Antibody swaps against a DUF1330 domain-containing protein

The antibody covers one face of a helix, a nearby strand and adjoining loops on its target, a DUF1330 domain-containing protein from Alphaproteobacteria. This surface mixes exposed hydrophobic side chains with charged and polar ones. All structures and outcomes here are computational predictions, not experimental measurements.

Target sequence: MAAYVIIMREESIQDQEALAEYMRRAMESPFNPKMKILAFYGASETTEGKAPDGVVIMEFPTMEDAKEWYDSPHYREARKFRHKAAPNRDIFVEGFVMPTA

Starting antibody Fv: VH: EVQLVESGGGLVKPGGSLRLSCAASGFTKDSFLMHWVRQAPGKGLEWVSSILPSIGNTYYADSVKGRFTISRDNSGNSLFLQMNSLRVEDTAVYYCARTGFLKINKKVYILLDNWGQGTLVTVSS VL: QSVLTQTPSASGTPGQRVTISCSGSRSNIGKNTVYWFQQFPGAAPQLLIYRNNERPSGVPARFSGSKSDTSASLAISGLRSEDEAHYYCAADKNAFLEYVFGGGTKVTVL

Here is the predicted structure of the unmutated complex.
Amino acid sequence: MAAYVIIMREESIQDQEALAEYMRRAMESPFNPKMKILAFYGASETTEGKAPDGVVIMEFPTMEDAKEWYDSPHYREARKFRHKAAPNRDIFVEGFVMPTA
Amino acid sequence: EVQLVESGGGLVKPGGSLRLSCAASGFTKDSFLMHWVRQAPGKGLEWVSSILPSIGNTYYADSVKGRFTISRDNSGNSLFLQMNSLRVEDTAVYYCARTGFLKINKKVYILLDNWGQGTLVTVSS
Amino acid sequence: QSVLTQTPSASGTPGQRVTISCSGSRSNIGKNTVYWFQQFPGAAPQLLIYRNNERPSGVPARFSGSKSDTSASLAISGLRSEDEAHYYCAADKNAFLEYVFGGGTKVTVL
């Protein structure tokens, strides 16, 4: 079952230094062959509710793979800066396979 | 020392296409983003497009969305701008530029600090 | 036109202080990082100020930046003839992934 990680920045950036450090660490992260980035702060439109400042969507082969990446030593340190930069909501969502006829 | 050199500018008719190239030399390990920025004759600067080289994600100004495509060479330090459905208002000098990371006193800054010389694109009948 | 609005021109004599304004909104200037660029005729822009008020190595201390919630300023103290150029403000957008520029200010040294 595929797993999706959705990172929603809830408010505008309030710590530009922390954001810069996060971006540097993210660019230097070890390659993860299980991660597929589906969206990375692309243009978005919110039709209902409070608009997030930006959204990232990643796909992993399993929930375990997603959690292993999220809690990896490198990302565990990097995400501290992302959260310091702005309020974020990090969401893990289990996917499904549509039945075919 | 990072040096950026644009090429591929020229004269093209409205509705036509042109592909710009930017060669980067003197590679820097602290690069973050690559950009195209344009300047119409006698006018100010306008950001056109950015690419995040590590993952290939792209961003565009509204004035060029759907017409221009930024890309890069996977094996080299080359940046491209494919320009389709060109309009007279796309006439400009097109600069290649980069943002990099600067570390001072253990703090990281992001700055748009390297520009090429520009290449002229003229869209005219 | 430009998302950021600059005064079109400014002038002074050698030794004077010249101030260039850049007007925007809370969403572009207030919440983002402001940059300034210097452009000489026939040349590419060069970074003059980053992070609102920081100077890259080699930029003289007579250049200084500041910002408020909706505007930014560049000041040139002790104006010199070599400071005659166009000056552009810019702000990052979408967390450093995009940029917006001002229309530019021509500084003339009399």
């Amino acid at each position: 079952m595929a797993a999706y990680v959705i990172i929603m920045r809830e408010e505008s950036i309030q710590d530009q230094e922390a954001l810069a450090e996060y971006m540097r660490r993210a660019m230097e992260s070890p390659f993860n062959p299980k991660m597929k980035i589906l969206a990375f702060y692309g243009a978005s439109e919110t039709t209902e509710g409070k608009a997030p400042d930006g959204v990232v969507i990643m796909e992993f082969p399993t929930m375990e793979d997603a959690k292993e990446w999220y809690d990896s030593p490198h990302y565990r340190e990097a995400r501290k800066f992302r959260h310091k930069a702005a309020p974020n909501r990090d969401i893990f969502v289990e996917g499904f396979v549509m039945p075919t006829a | 020392e990072v040096q950026l050199v644009e090429s591929g500018g020229g004269l093209v008719k409205p509705g036509g296409s042109l592909r710009l190239s930017c060669a980067a030399s003197g590679f820097t390990k602290d690069s973050f983003l690559m950009h195209w920025v344009r300047q119409a004759p006698g006018k100010g600067l306008e950001w056109v497009s950015s690419i995040l080289p590590s993952i290939g994600n792209t961003y565009y100004a509204d004035s060029v969305k759907g017409r221009f495509t930024i890309s890069r060479d996977n094996s080299g330090n080359s940046l491209f701008l494919q320009m389709n459905s060109l309009r007279v208002e796309d006439t400009a000098v097109y600069y290649c530029a980069r943002t990099g990371f600067l570390k001072i006193n253990k703090k990281v800054y992001i700055l748009l600090d390297n520009w090429g010389q520009g290449t002229l694109v003229t869209v005219s009948s | 036109q430009s998302v950021l609005t600059q005064t079109p021109s400014a002038s002074g004599t050698p030794g004077q202080r010249v101030t260039i304004s850049c007007s925007g909104s809370r969403s572009n200037i207030g919440k983002n990082t402001v940059y300034w660029f210097q452009q000489f005729p026939g040349a590419a822009p060069q970074l003059l100020i980053y992070r609102n008020n920081e100077r890259p190595s080699g930029v003289p201390a007579r250049f200084s930046g500041s910002k408020s919630d909706t505007s930014a300023s560049l000041a040139i103290s002790g104006l010199r003839s070599e400071d005659e150029a166009h000056y552009y403000c810019a702000a990052d957008k979408n967390a450093f992934l995009e940029y917006v520029f001002g229309g530019g200010t021509k500084v003339t040294v009399l």

Numbering runs sequentially along each chain, not by an antibody scheme. Antibody residues are marked heavy-chain or light-chain; all others belong to the target. Each round tests a swap on the baseline, the best design so far.

Round 1. What does heavy-chain p.Phe32Tyr, in CDR-H1, do? Result: The modelled interface deteriorates. Phenylalanine rests against the target's Met23 and Met27, whereas tyrosine keeps no stable contact. Neighbouring contacts rearrange, and heavy-chain Asn57 loses its hydrogen bond to the Phe40 backbone. The added hydroxyl may be too bulky or polar for this methionine patch. The baseline stays.

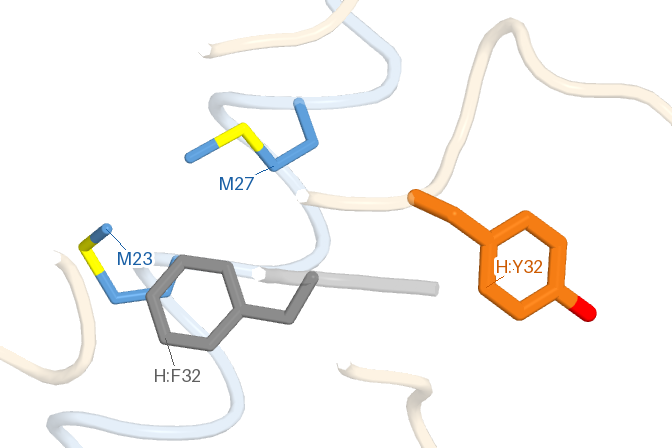
Heavy-chain p.Phe32Tyr with target Met23 and Met27, showing the old side chain in gray, the new in orange and target residues in blue. These views use one predicted model apiece and draw its polar contacts as dashes; the description keeps to bonds found in a majority of the models.

Round 2. How does heavy-chain p.Lys103Asp, in CDR-H3, fare? Result: It brings a large predicted loss and is dropped. Lysine lies near the target's Arg24, so reversing its charge might seem to trade repulsion for attraction. Yet the variant cannot be placed reliably on the target, leaving no contacts to explain the loss.

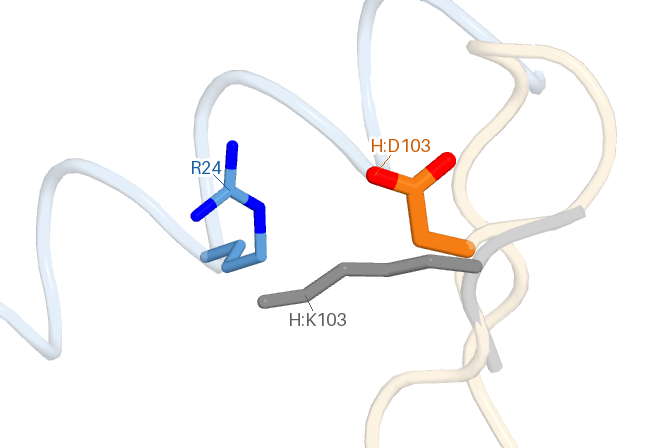
Heavy-chain p.Lys103Asp with target Arg24.

Round 3. What follows from heavy-chain p.Tyr59Phe, in CDR-H2? Result: The swap is computed to be unfavorable and is set aside. Tyrosine hydrogen-bonds to the target's Phe40 backbone; phenylalanine, lacking the hydroxyl, can only lean against that residue. Hydrogen bonds from heavy-chain Asn57 and light-chain Lys31 also disappear. The hydroxyl probably helps anchor the antibody here.

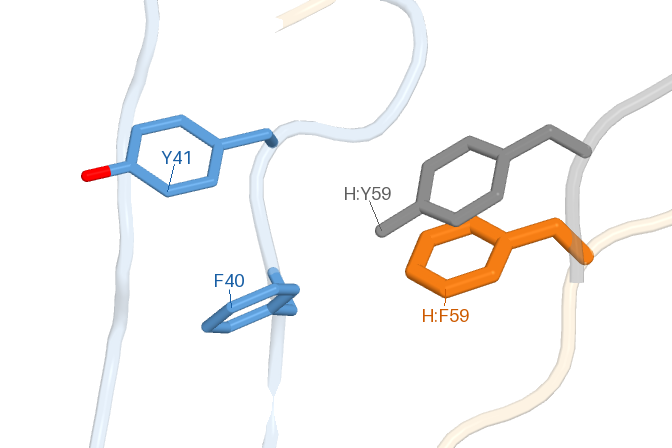
Heavy-chain p.Tyr59Phe with target Phe40 and Tyr41.

Round 4. What is the effect of heavy-chain p.Phe32Leu, in CDR-H1? Result: The modelled interface improves, making this the baseline. Phenylalanine touches both Met23 and Met27, leucine only Met23 in this model, and light-chain Lys31 loses its hydrogen bonds to Ser12 and Gln16. The contacts alone do not explain the gain. Together with round 1, it suggests that a smaller, nonpolar side chain fits best.

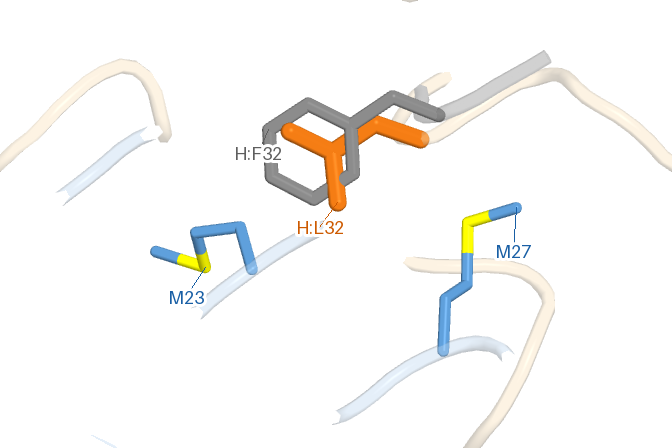
Heavy-chain p.Phe32Leu with target Met23 and Met27.

Round 5. How does heavy-chain p.Phe101Glu, in CDR-H3, compare? Result: It gives a predicted loss, so phenylalanine remains. The ring lies across the target's Met23, Arg24 and Met27. Glutamate instead touches Ala20 and forms a salt bridge with Arg24, while heavy-chain Lys107 loses its bridge to Glu17. The new ion pair apparently cannot replace broad hydrophobic coverage of the helix.

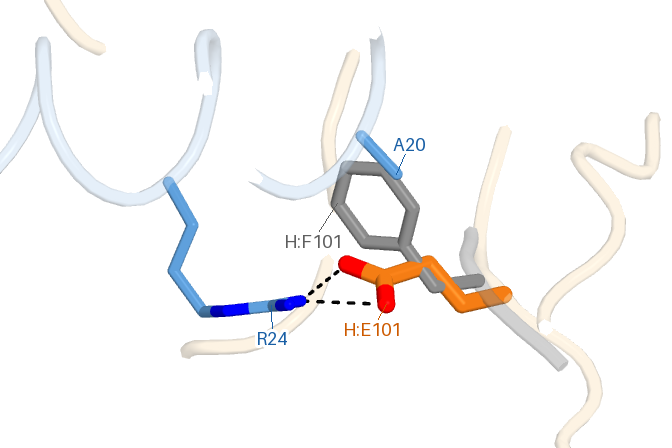
Heavy-chain p.Phe101Glu with target Ala20 and Arg24, the old binder superimposed on the new pose.

Round 6. What happens with heavy-chain p.Ser54Lys, in CDR-H2? Result: A predicted gain makes it the new baseline. Serine only grazes the target's Met27. Lysine lies along it and hydrogen-bonds to the backbones of Met27 and Ser29. Its length probably lets the amino group reach free carbonyl oxygens at the end of the helix.

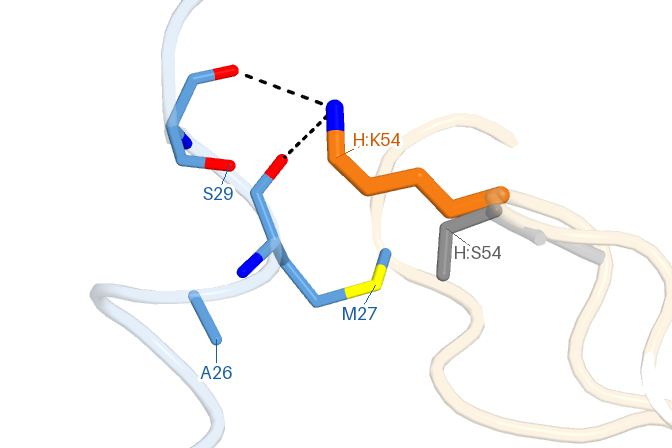
Heavy-chain p.Ser54Lys with target Ala26, Met27 and Ser29.

Round 7. What does heavy-chain p.Val108Asp, in CDR-H3, change? Result: The modelled interface deteriorates, and valine is retained. Valine sits against the target's Ala20 and Arg24. Aspartate keeps the Ala20 contact and pairs with Arg24, but also brings its negative charge close to Glu21. That repulsion, plus the cost of shedding water, may outweigh the salt bridge.

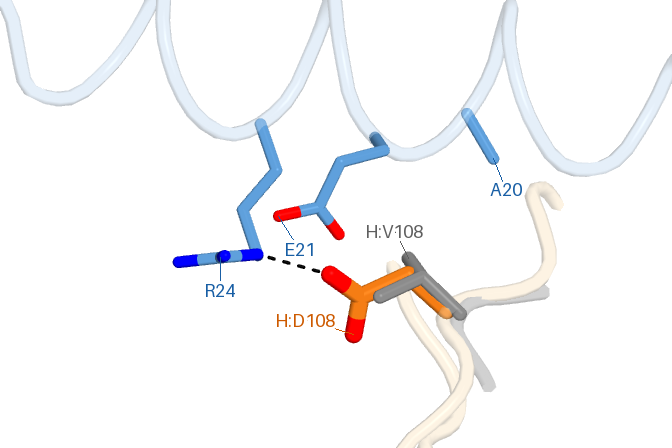
Heavy-chain p.Val108Asp with target Ala20, Glu21 and Arg24.

Round 8. How does light-chain p.Phe96His, in CDR-L3, turn out? Result: It is computed to be favorable and joins the baseline. Phenylalanine contacts the target's Leu19; histidine instead hydrogen-bonds to Gln16. Light-chain Arg51 also gains a hydrogen bond to the Gln16 backbone, and light-chain Ala95 meets Ile13. A polar ring seems to suit this end of the helix.

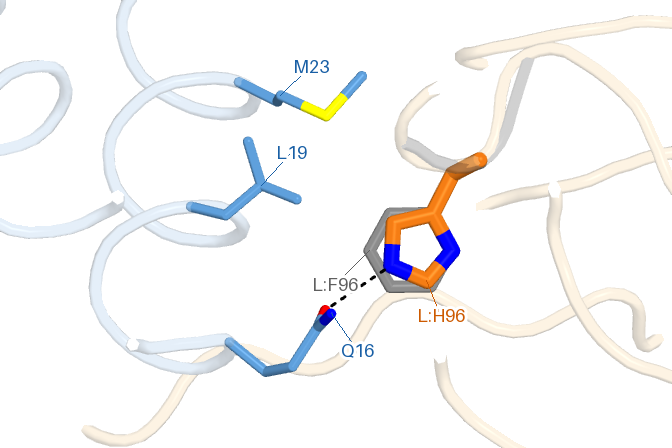
Light-chain p.Phe96His with target Gln16, Leu19 and Met23.

Round 9. What comes of light-chain p.Arg51Thr, in CDR-L2? Result: The modelled interface is about as good as before, and the baseline stands. Arginine touches the target's Gln16 and hydrogen-bonds to its backbone, while the shorter threonine makes no lasting contact. Those interactions appear to contribute little overall.

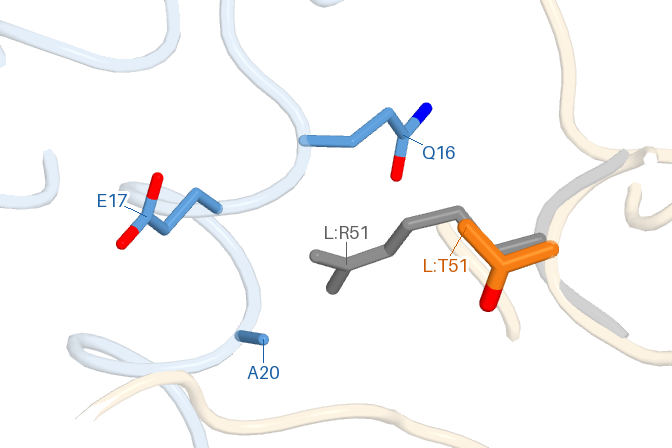
Light-chain p.Arg51Thr with target Gln16, Glu17 and Ala20.

Round 10. What does heavy-chain p.Asn57Ala, in CDR-H2, bring? Result: The modelled interface improves, and alanine is carried forward. Asparagine hydrogen-bonds to the target's Phe40 backbone, whereas alanine nestles against that residue. A methyl group may fit more easily than an amide that must give up water, especially with heavy-chain Tyr59 still bonding to that backbone.

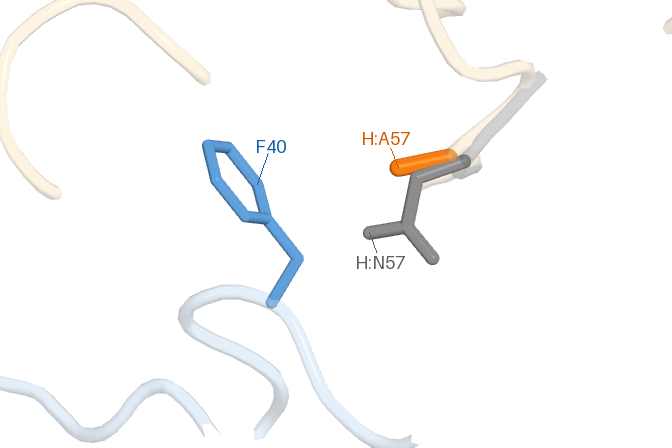
Heavy-chain p.Asn57Ala with target Phe40.

Round 11. How does light-chain p.Asn94Leu, in CDR-L3, perform? Result: The predicted loss is large, and the swap is discarded. Asparagine hydrogen-bonds to the target's Tyr41 backbone. Leucine cannot, and settles against Leu19 and Met23. New polar contacts appear with Arg9, Glu17 and Asp53, but heavy-chain Ala57 leaves Phe40 and light-chain Arg51 leaves Gln16. Losing the asparagine anchor seems to shift the antibody into a poorer fit.

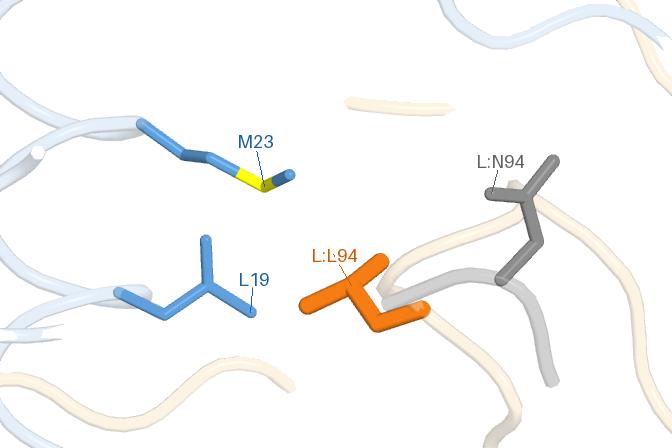
Light-chain p.Asn94Leu with target Leu19 and Met23, the old binder superimposed on the new pose.

Round 12. What about light-chain p.Asn94His, at the same position? Result: This swap is computed to be unfavorable, so asparagine stays. Histidine loses the hydrogen bond to the Tyr41 backbone and merely brushes the target's Arg9 and Asp53. Both replacements forfeit that bond, suggesting that asparagine's particular geometry matters more than polarity alone.

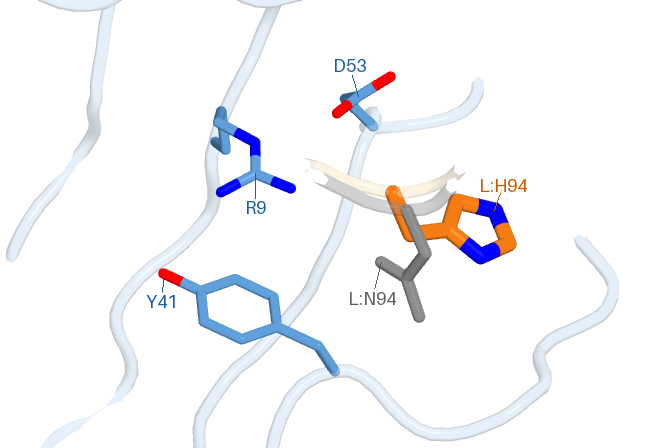
Light-chain p.Asn94His with target Arg9, Tyr41 and Asp53.

Round 13. What follows from light-chain p.Ala95Pro, in CDR-L3? Result: Predicted binding is essentially unchanged, and the baseline holds. Proline keeps alanine's contact with the target's Ile13 and adds Arg9. Light-chain His96 reaches Met23, while light-chain Arg51 releases Glu17. The loop seems to tolerate the rigid ring without benefiting.

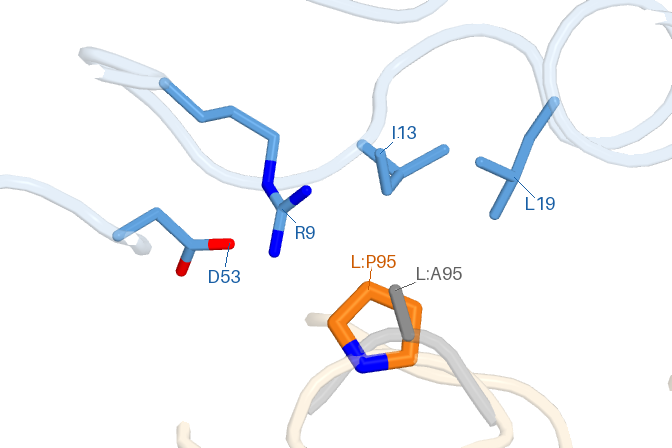
Light-chain p.Ala95Pro with target Arg9, Ile13, Leu19 and Asp53.

Round 14. How does heavy-chain p.Ile55Val, in CDR-H2, compare? Result: The swap is computed to be roughly neutral and is not adopted. Both branched side chains rest on the target's Ile37 and Phe40, so isoleucine's extra carbon appears unnecessary for covering this hydrophobic patch.

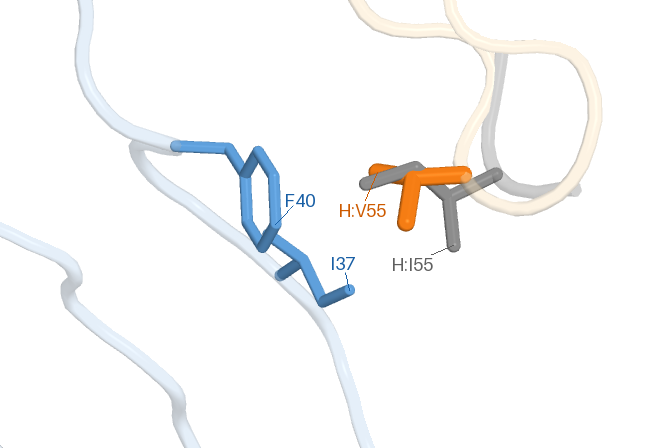
Heavy-chain p.Ile55Val with target Ile37 and Phe40.

Round 15. What does light-chain p.Arg51Thr do now that the baseline carries heavy-chain Ala57? Result: Again there is no clear predicted change, and arginine stays. Threonine gives up the contacts with Gln16 and Glu17, including the backbone hydrogen bond. Heavy-chain Lys107 loses its Glu17 salt bridge, and light-chain His96 picks up Met23. The contacts around Glu17 look dispensable here.

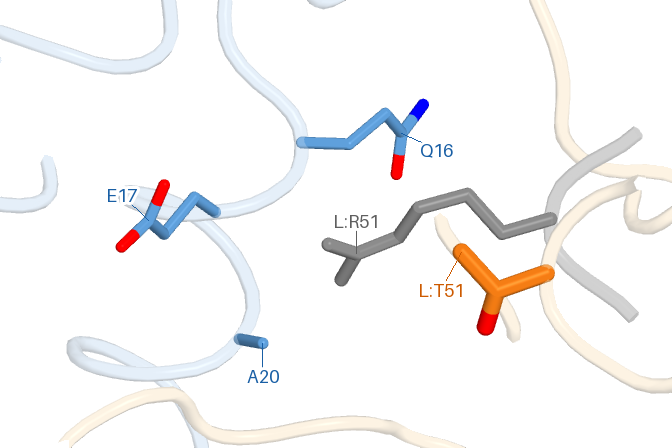
Light-chain p.Arg51Thr with target Gln16, Glu17 and Ala20.

Round 16. What is the effect of heavy-chain p.Ser31Lys, in CDR-H1? Result: The modelled interface holds about level, leaving the baseline in place. Serine and lysine both only skim the target's Met27. The added length and charge apparently find no partner.

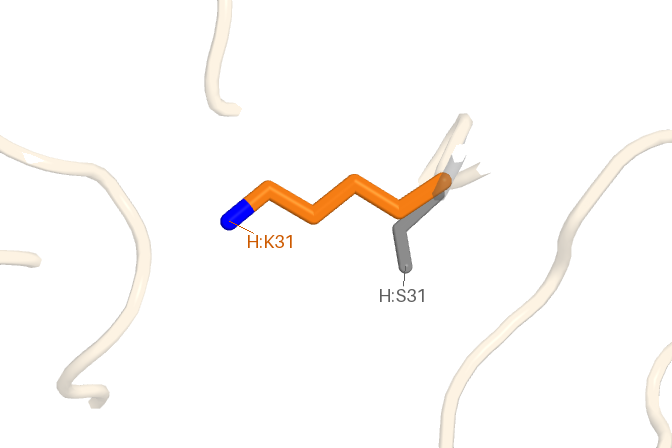
Heavy-chain p.Ser31Lys, with no target residue near enough to draw.

The best design combines heavy-chain p.Phe32Leu + p.Ser54Lys + p.Asn57Ala with light-chain p.Phe96His. Its interface is confidently modelled and shows a large predicted gain over the start.

Final antibody Fv: VH: EVQLVESGGGLVKPGGSLRLSCAASGFTKDSLLMHWVRQAPGKGLEWVSSILPKIGATYYADSVKGRFTISRDNSGNSLFLQMNSLRVEDTAVYYCARTGFLKINKKVYILLDNWGQGTLVTVSS VL: QSVLTQTPSASGTPGQRVTISCSGSRSNIGKNTVYWFQQFPGAAPQLLIYRNNERPSGVPARFSGSKSDTSASLAISGLRSEDEAHYYCAADKNAHLEYVFGGGTKVTVL

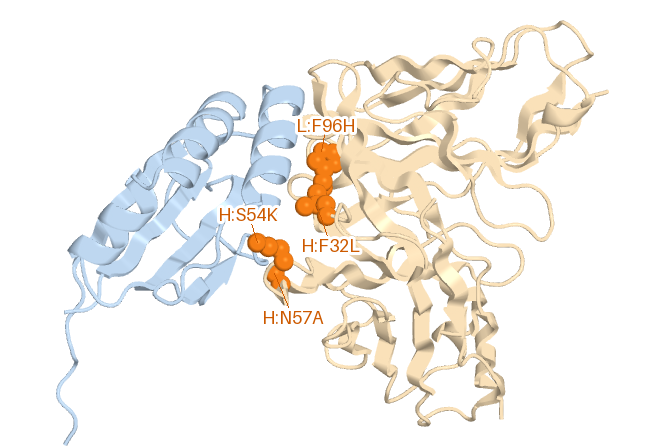
The whole final complex, with the target pale blue, the antibody pale orange and side chains that differ from the start as orange spheres.

What does this target want from a binder? The predictions favor nonpolar coverage of its helix: heavy-chain Phe101 and the compact heavy-chain Leu32 over Met23 and Met27, and heavy-chain Val108 over Ala20 and Arg24. The Ile37 and Phe40 patch takes isoleucine or valine at heavy-chain 55 and a small alanine at heavy-chain 57.

They also favor well-placed hydrogen bonds: heavy-chain Tyr59 to the Phe40 backbone, light-chain Asn94 to the Tyr41 backbone, heavy-chain Lys54 to the Met27 and Ser29 backbones, and light-chain His96 to Gln16. Heavy-chain 31 and light-chain 51 and 95 tolerate the alternatives tried. The predictions argue against tyrosine at heavy-chain 32, against replacing heavy-chain Tyr59 or light-chain Asn94, and against acidic residues near Arg24 at heavy-chain 101, 103 or 108, even where a salt bridge forms.